# Nanobody variants against a LuxR-family regulatory protein

Target sequence: MHRPAMAGTRQLTPDVPGQRHSHDITTALFSRDELAMLSLFAEGWCVTTIARRLSMSDRTVRRRSRMLCDRLNASSIIQVVAWAARRGLI

Starting nanobody (VHH): EVQLVESGGGLVQPGGSLRLSCAASGFSFDYYAMSWVRQAPGKGLEWIGRIVASDITFYNPSLKSLVTISRDNSKNTLYLQMNSLRAEDTATYYCARLYLSSDRGQGIWGQGTTVTVSS

Computed backbone of the complex, before any changes:
């Protein structure tokens, strides 16, 4: 096992029913700064490295991550990252 | 209608430079990750890199010294600057708005623009 596989059900490009309601609502969920932070999390960066790259404190990164989790009723930032990645935001 | 149209391809000599453009329409361009991907003749797709919100970029490590991705959000245009081109960089170059789903490589793709690096 050299790396995790992108395992899962293969789909032809079907529309996701919930997304059809409003494309603008999806893009309005996150600020550009929030998307930047989520993109860095998606690359596997730790809080300290993200904080340095975005010129903010570790505390600020952790606080904003918690706010994003609360906004999506998610238990971890990974769930928020996955949500955004599935929609091409990051 | 979501649309991506690449341009700027053509014939270039080894050692040369080329800038590709991708005109985007039909979506909130500056909120989405935008990617460049290429396909050499007879080969599979090779991811070049992407640009995300706040213009942070991520690159294929093997191509990082060759390419720079940028965008002009006021013109809804994505760019790929390529330098020090070699014959092995001959390929069709695509811009794409990719998303992770159950099938890798899903997204909105342009038609591609062909770059030929030859003496």
């Amino acid at each position: 096992m050299h790396r995790p596989a992108m395992a899962g059900t293969r789909q032809l490009t079907p529309d996701v029913p919930g997304q059809r309601h409003s494309h603008d609502i999806t893009t309005a969920l996150f600020s550009r700064d929030e998307l930047a932070m989520l993109s860095l999390f998606a690359e596997g960066w730790c809080v300290t490295t993200i904080a340095r790259r975005l010129s903010m404190s570790d505390r600020t990164v952790r606080r904003r991550s918690r706010m994003l989790c609360d906004r999506l009723n998610a238990s971890s930032i990974i769930q928020v990252v996955a949500w955004a990645a599935r929609r091409g935001l990051i | 209608e979501v649309q991506l149209v690449e341009s700027g391809g053509g014939l270039v000599q080894p050692g040369g430079s080329l800038r590709l453009s991708c005109a985007a329409s039909g979506f909130s361009f500056d909120y989405y990750a935008m990617s460049w991907v290429r396909q050499a003749p007879g080969k599979g797709l090779e991811w070049i890199g992407r640009i995300v919100a706040s213009d942070i970029t991520f690159y294929n490590p093997s191509l990082k010294s060759l390419v720079t991705i940028s965008r002009d959000n006021s013109k809804n245009t994505l760019y790929l600057q390529m330098n020090s081109l070699r014959a092995e960089d001959t390929a069709t170059y695509y811009c794409a708005r990719l998303y992770l789903s159950s099938d890798r490589g899903q997204g909105i793709w342009g038609q591609g623009t062909t770059v030929t690096v030859s003496s």

The target was a LuxR-family regulatory protein from Actinomycetes, or possibly one domain of it. The site combined a mostly helical stretch, Thr26 to Glu43, with the end of the chain, where a helix bearing Ala85 led into a tail of Gly88, Leu89 and Ile90. In the starting design, the binder's CDR1 met Thr27 and the tail, CDR2 lay mainly along Arg32 to Glu43, and CDR3 touched Ala85 to Arg87.

All structures and binding effects here are computational estimates that experiments would have to confirm. Each candidate carried one swap and was compared with the incumbent, the best design up to that point. Residues are numbered sequentially along each chain, without an antibody numbering scheme.

## 1. Ala53 to Leu

Swapping Ala53 to Leu in CDR2 was predicted to impair binding. The alanine had rested against the target's Arg32 and Leu35, whereas the leucine candidate could not be placed reliably. There may have been too little room beside that helix for a longer side chain.

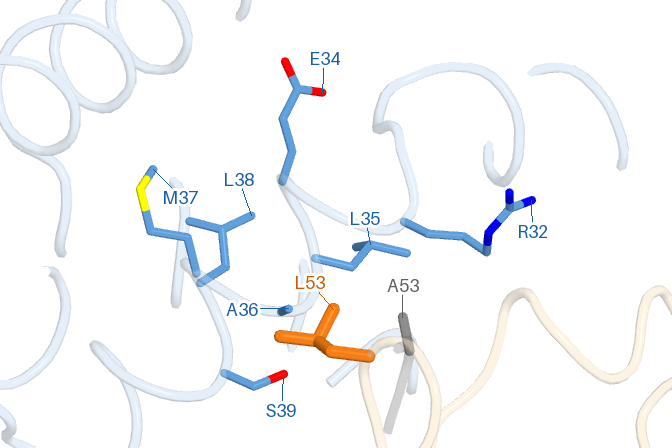
Ala53 (gray) to Leu (orange), overlaid on the earlier pose, with target residues including Arg32, Leu35 and Ala36 in blue. Each close-up shows one of several predicted models, with close polar atoms joined by dashes; the discussion ignores those that don't recur across predictions.

## 2. Ala33 to Ile

The candidate with Ala33 to Ile in CDR1 ranked far lower than the incumbent. Ala33 had formed a backbone-to-backbone hydrogen bond with the target's Gly88 and nestled against Ile90. No dependable binding geometry emerged with isoleucine, whose branched side chain plausibly kept the backbones apart.

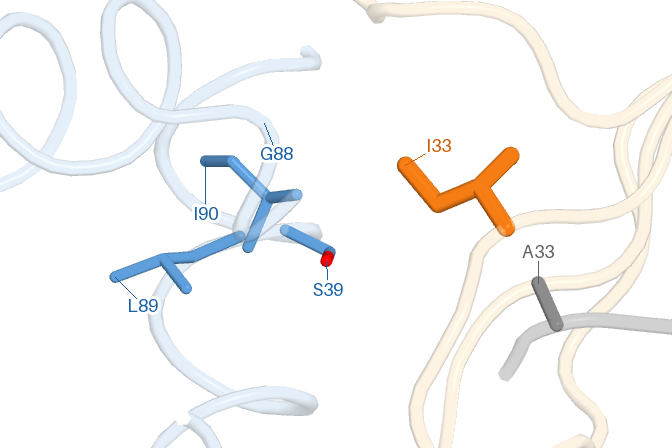
Ala33 to Ile, with the target's Ser39, Gly88, Leu89 and Ile90.

## 3. Phe58 to Tyr

Phe58 to Tyr in CDR2 was predicted to be severely damaging. The phenyl ring had lain across the target's Ser39, Leu40 and Glu43. Tyrosine adds only a hydroxyl, which can be costly to bury, but the complex was too uncertain for its contacts to explain the drop.

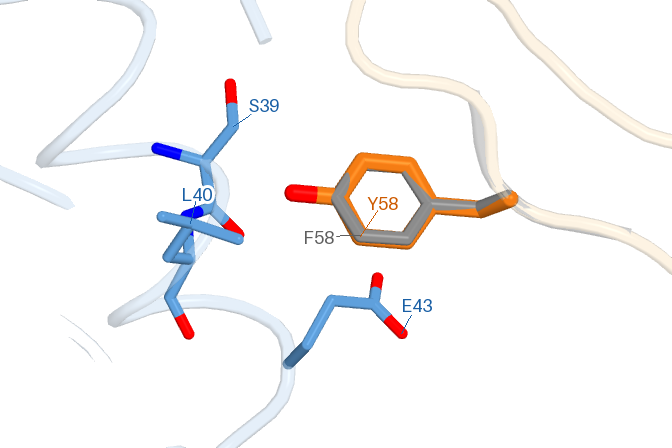
Phe58 to Tyr, superimposed on the earlier pose beside the target's Ser39, Leu40 and Glu43.

## 4. Arg50 to Leu

Changing Arg50 to Leu in CDR2 sent the candidate far down the ranking. The arginine had made a salt bridge with the target's Glu43, which a shorter, uncharged leucine cannot do. The binder's placement became unreliable, suggesting that the charge pair helped anchor it.

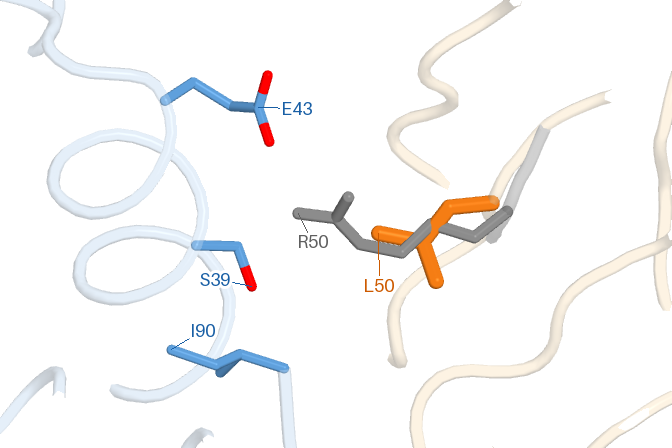
Arg50 to Leu, overlaid on the earlier pose with the target's Ser39, Glu43 and Ile90.

## 5. Ala33 to Trp

Ala33 to Trp was predicted to impair binding greatly. Alanine's close approach to the target's Gly88 and Ile90 gave way to a complex with no trustworthy arrangement. As with isoleucine, excess bulk beside the tail was the likely cause. The starting design remained the incumbent.

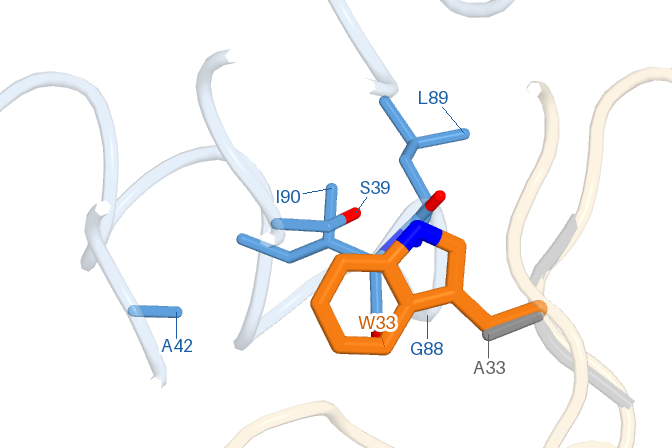
Ala33 to Trp, set onto the earlier pose near the target's Ser39, Ala42, Gly88 and Ile90.

## 6. Leu98 to Gly

With Leu98 to Gly in CDR3, the candidate ranked higher and became the incumbent. Both residues only grazed the target's Gly88, but the binder repositioned. Its Tyr31 gained contact with target Leu35, and its Tyr32 formed a hydrogen bond to target Asp24.

In exchange, the binder's Ile56 and Tyr99 drew away from the target's Leu40 and Arg87, respectively, and its Leu100 lost a backbone hydrogen bond to target Ala85. The benefit appeared indirect: glycine's small size and flexibility may have let CDR1 settle more favorably.

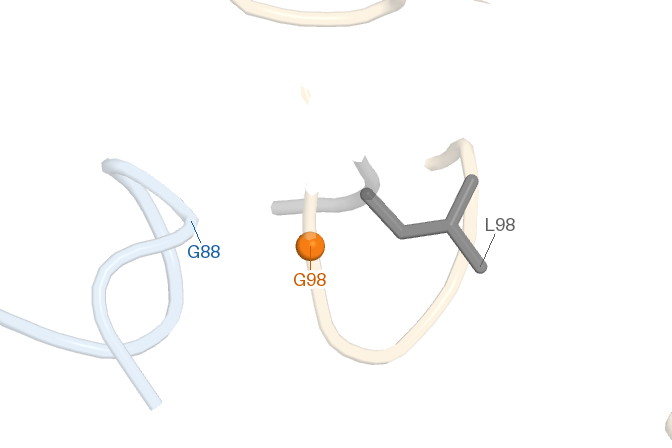
Leu98 to Gly near the target's Gly88, with the old binder overlaid on the new pose.

## 7. Ile56 to Met

Ile56 to Met in CDR2 was predicted to be tolerated, leaving the ranking about unchanged. Isoleucine had brushed the target's Ala36, Leu40 and Arg53. The more flexible methionine sat closer against Ala36 and Leu40, while the binder's Ala53 lost contact with target Arg32. Gain and loss may have cancelled, and the swap was not kept.

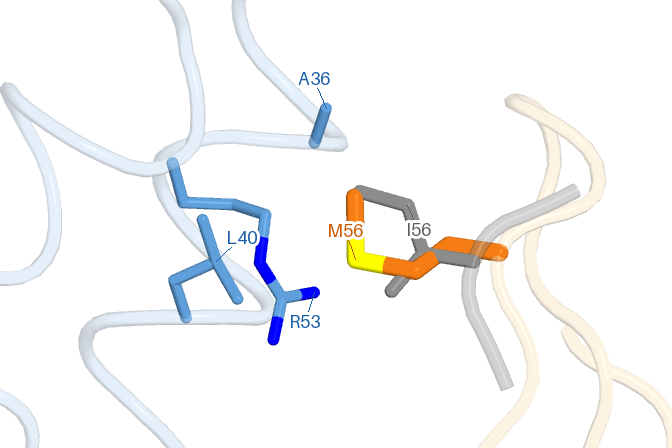
Ile56 to Met, with the target's Ala36, Leu40 and Arg53.

## 8. Tyr31 to Asn

A lower rank followed the swap of Tyr31 to Asn in CDR1. Tyrosine had reached the target's Thr27, Arg32 and Leu35, and asparagine retained only Thr27. The binder also moved, separating its Ala53 from target Arg32. A small polar amide probably could not cover the surface that the ring had spanned.

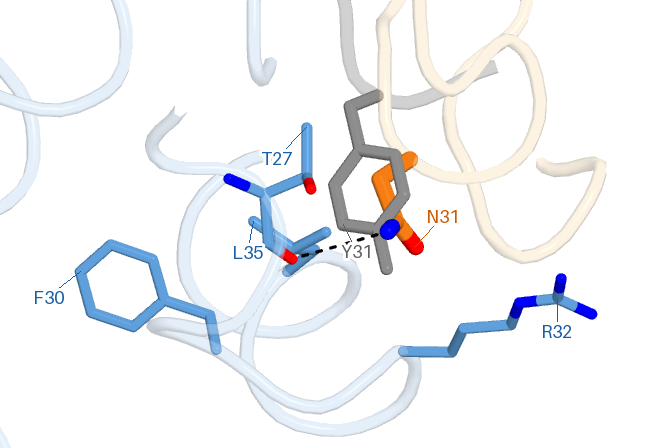
Tyr31 to Asn among the target's Thr27, Phe30, Arg32 and Leu35.

## 9. Ala53 to Gln

Ala53 to Gln was predicted to be damaging. Glutamine kept alanine's contacts with the target's Arg32 and Leu35 and added Ala36, but the binder shifted and its Tyr32 lost the hydrogen bond to target Asp24. Together with the leucine result, this suggested that extra length here disturbed the wider fit, even when it added local contact.

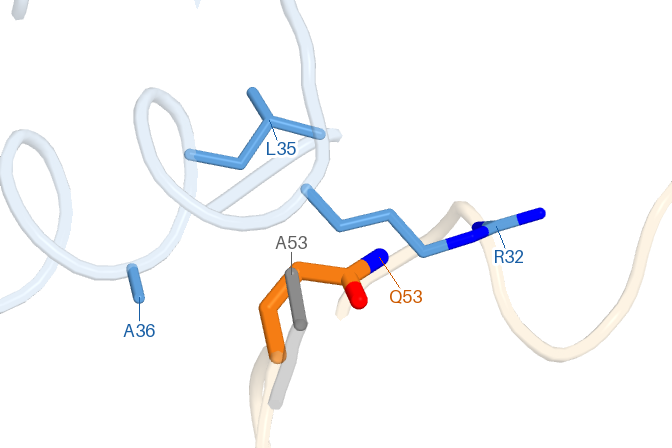
Ala53 to Gln beside the target's Arg32, Leu35 and Ala36.

## 10. Tyr32 to Gln

The CDR1 swap Tyr32 to Gln ranked far below the incumbent. Tyrosine had hydrogen-bonded to the target's Asp24 and leaned on Thr27, Gly88 and Leu89. Glutamine offered only a hydrogen bond to the Gly88 backbone, and the binder's Ala33 lost its own bond to that residue.

New contacts from binder Tyr31 to target Ser31 and from binder Ile56 to target Leu40 did not compensate. The ring probably helped hold CDR1 in register with the tail.

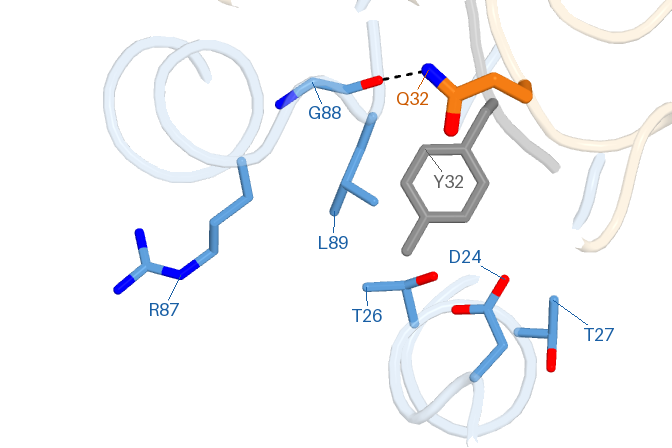
Tyr32 to Gln, with target residues including Asp24, Thr27, Gly88 and Leu89.

## 11. Phe58 to Asn

Predicted binding was sharply impaired by Phe58 to Asn. Without the ring that had covered the target's Ser39, Leu40 and Glu43, the binder found no convincing position. Asparagine was presumably too small and polar to replace that broad nonpolar face.

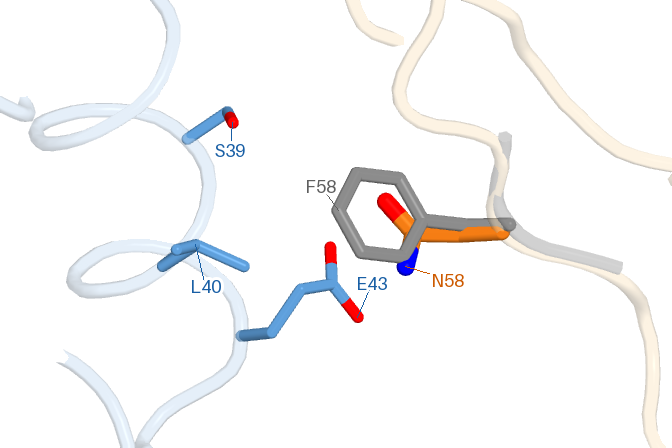
Phe58 to Asn near the target's Ser39, Leu40 and Glu43.

## 12. Phe58 to Tyr, with Gly98 present

Phe58 to Tyr, this time on the incumbent carrying Gly98, ranked lower. The ring still lay against the target's Ser39 and Glu43, and tyrosine hydrogen-bonded to Ser39 and to the backbones of Ser39 and Leu40. Phenylalanine's nonpolar contact with Leu40 was gone, however.

The penalty was milder than in candidate 3, but both backgrounds favored phenylalanine. The new hydrogen bonds may not have repaid the cost of stripping water from the hydroxyl.

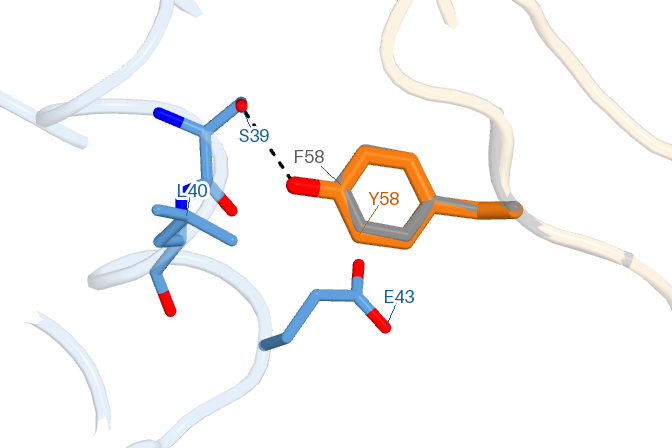
Phe58 to Tyr at the target's Ser39, Leu40 and Glu43, with the old binder superimposed on the new pose.

## 13. Asp103 to Tyr

The candidate carrying Asp103 to Tyr in CDR3 ranked about level with the incumbent. Neither residue touched the target consistently, which probably explained why such a large change in size and charge mattered so little. Asp103 was retained.

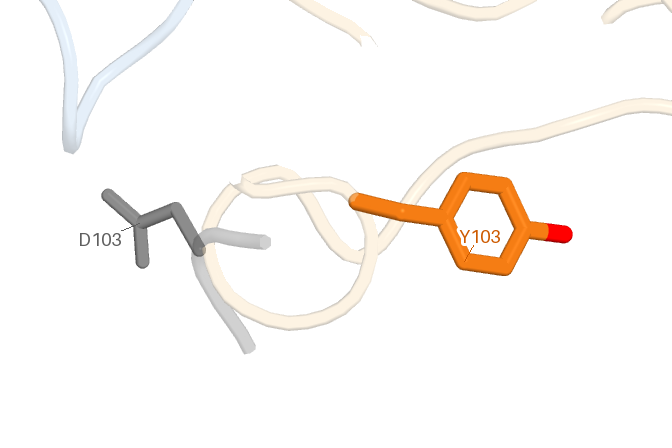
Asp103 to Tyr, with the old binder overlaid on the new pose and no target residue near enough to draw.

## 14. Tyr99 to Gly

Tyr99 to Gly in CDR3 was predicted to be advantageous. Tyrosine had made only glancing contact with the target's Glu43 and Ile90, whereas glycine formed a backbone-to-backbone hydrogen bond with Ile90. The binder's Asp30 also came against target Arg32.

Removing a poorly engaged ring may have let the main chain approach the tail, helped by the wide range of backbone angles open to glycine. The incumbent now carried Gly98 and Gly99.

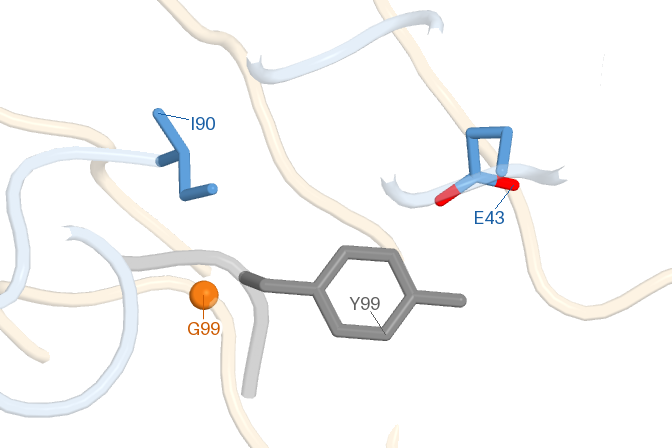
Tyr99 to Gly, with the target's Glu43 and Ile90.

## 15. Phe58 to Lys

Swapping Phe58 to Lys gave a much lower rank. Of the ring's target partners, Ser39, Leu40 and Glu43, lysine kept only Glu43, and it formed no salt bridge despite the opposite charge. The binder moved, parting its Arg50 from target Ile90 and its Ala53 from target Arg32. A flat hydrophobic surface seemed to matter more here than complementary charge.

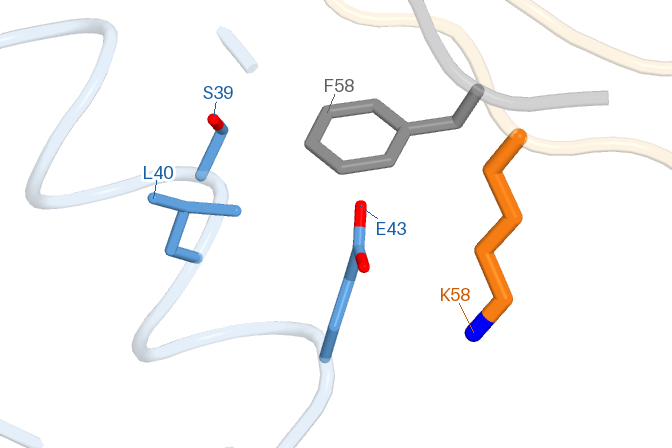
Phe58 to Lys beside the target's Ser39, Leu40 and Glu43.

## 16. Ala33 to Leu

Ala33 to Leu was predicted to be highly damaging. Alanine had maintained its backbone bond to the target's Gly88 and its contact with Ile90, while leucine left the binder's position unresolved. Isoleucine and tryptophan had done the same, pointing to a size limit that hydrophobicity could not offset.

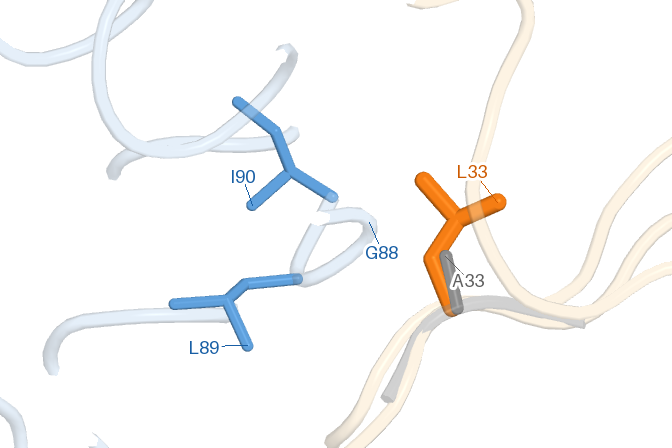
Ala33 to Leu, placed onto the earlier pose with the target's Gly88, Leu89 and Ile90.

## 17. Gly98 to Asp

With Gly98 to Asp, the candidate ranked far lower. Glycine had lightly touched the target's Gly88; aspartate made no lasting target contact, and the binder changed position. Contacts alone did not explain so large a drop. Since leucine had also ranked below glycine, a side chain here may have interfered with the loop's preferred shape.

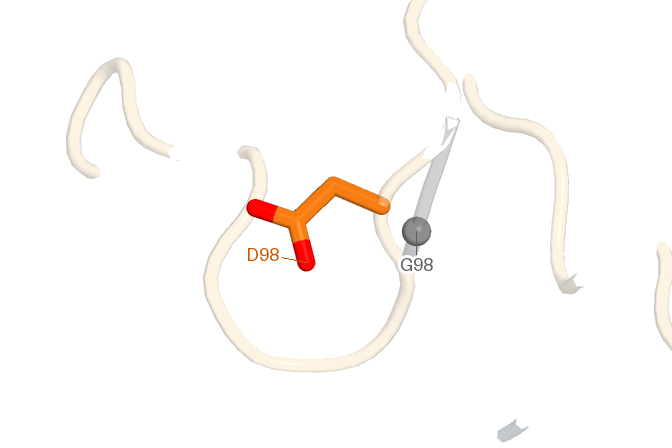
Gly98 to Asp, with the old binder set onto the new pose and no target residue within drawing range.

## 18. Tyr32 to Val

The swap of Tyr32 to Val was predicted to impair binding. In this incumbent, tyrosine rested on the target's Gly88 and Leu89, which valine scarcely reached. As the binder shifted, its Leu100 gained a backbone hydrogen bond with target Ile90 and its Asp30 lost contact with target Arg32. Neither glutamine nor valine had matched tyrosine, suggesting that the ring's reach and breadth mattered.

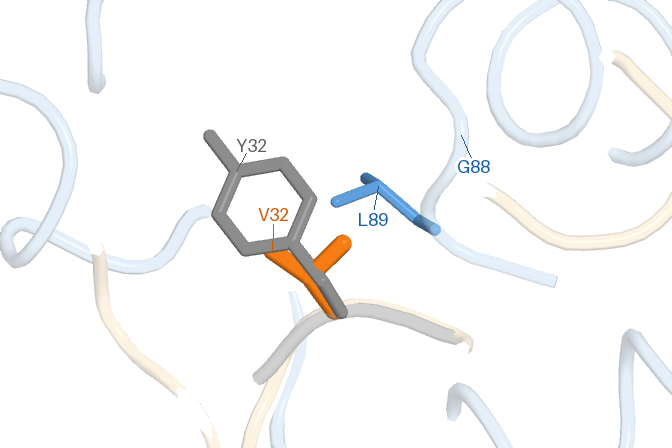
Tyr32 to Val by the target's Gly88 and Leu89, with the old binder overlaid on the new pose.

## 19. Leu100 to Tyr

Leu100 to Tyr in CDR3 was predicted to improve binding and was carried forward. Leucine had only skimmed the target's Ala85, whereas tyrosine settled against both Ala85 and Ile90. The broader ring probably covered this nonpolar patch well enough to outweigh the loss of packing between binder Asp30 and target Arg32, and between binder Arg50 and target Ile90.

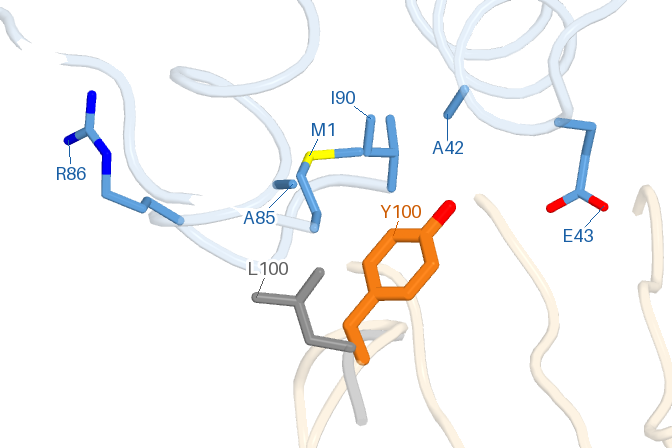
Leu100 to Tyr, with target residues including Ala42, Glu43, Ala85 and Ile90.

## The highest-ranked design

Final sequence: EVQLVESGGGLVQPGGSLRLSCAASGFSFDYYAMSWVRQAPGKGLEWIGRIVASDITFYNPSLKSLVTISRDNSKNTLYLQMNSLRAEDTATYYCARGGYSSDRGQGIWGQGTTVTVSS

This design combined Leu98 to Gly, Tyr99 to Gly and Leu100 to Tyr. It ranked far higher than the start, and its interface was predicted with confidence. Each swap was assessed on top of the preceding ones, so the later gains may have depended on the earlier changes.

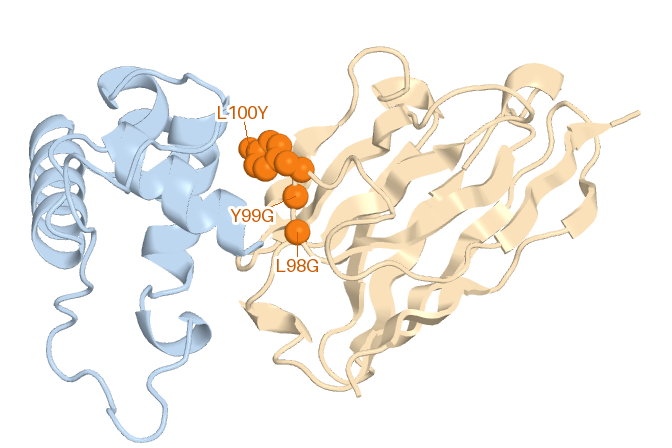
The final complex, with the target pale blue, the binder pale orange and the changes at positions 98, 99 and 100 as orange spheres.

## What this target wants from a binder

At the target's tail, the predictions favored small binder residues that paired backbone to backbone, Ala33 with Gly88 and Gly99 with Ile90, along with glycine at position 98. Aromatic rings flanked them: Tyr32 covered target Thr27, Gly88 and Leu89, and Tyr100 covered target Ala85 and Ile90.

Along the helical stretch, they favored Phe58 over target Ser39, Leu40 and Glu43, a positive Arg50 opposite target Glu43, and a small Ala53 against target Arg32 and Leu35. A ring was also preferred at position 31, where tyrosine ended up hydrogen-bonded to the target backbone at Thr26, Thr27 and Phe30. Binder Asp30 formed a salt bridge with target Arg32 in the final model, and binder Val52 touched target Ser39 and Ile90, but neither was varied. Met56 and Tyr103 were tolerated in the binder without benefit.

The predictions argued against added bulk at binder positions 33 and 53, a side chain at 98, loss of the charge at 50, and removal of the rings at 31, 32 and 58. At position 58, even an added hydroxyl was disfavored.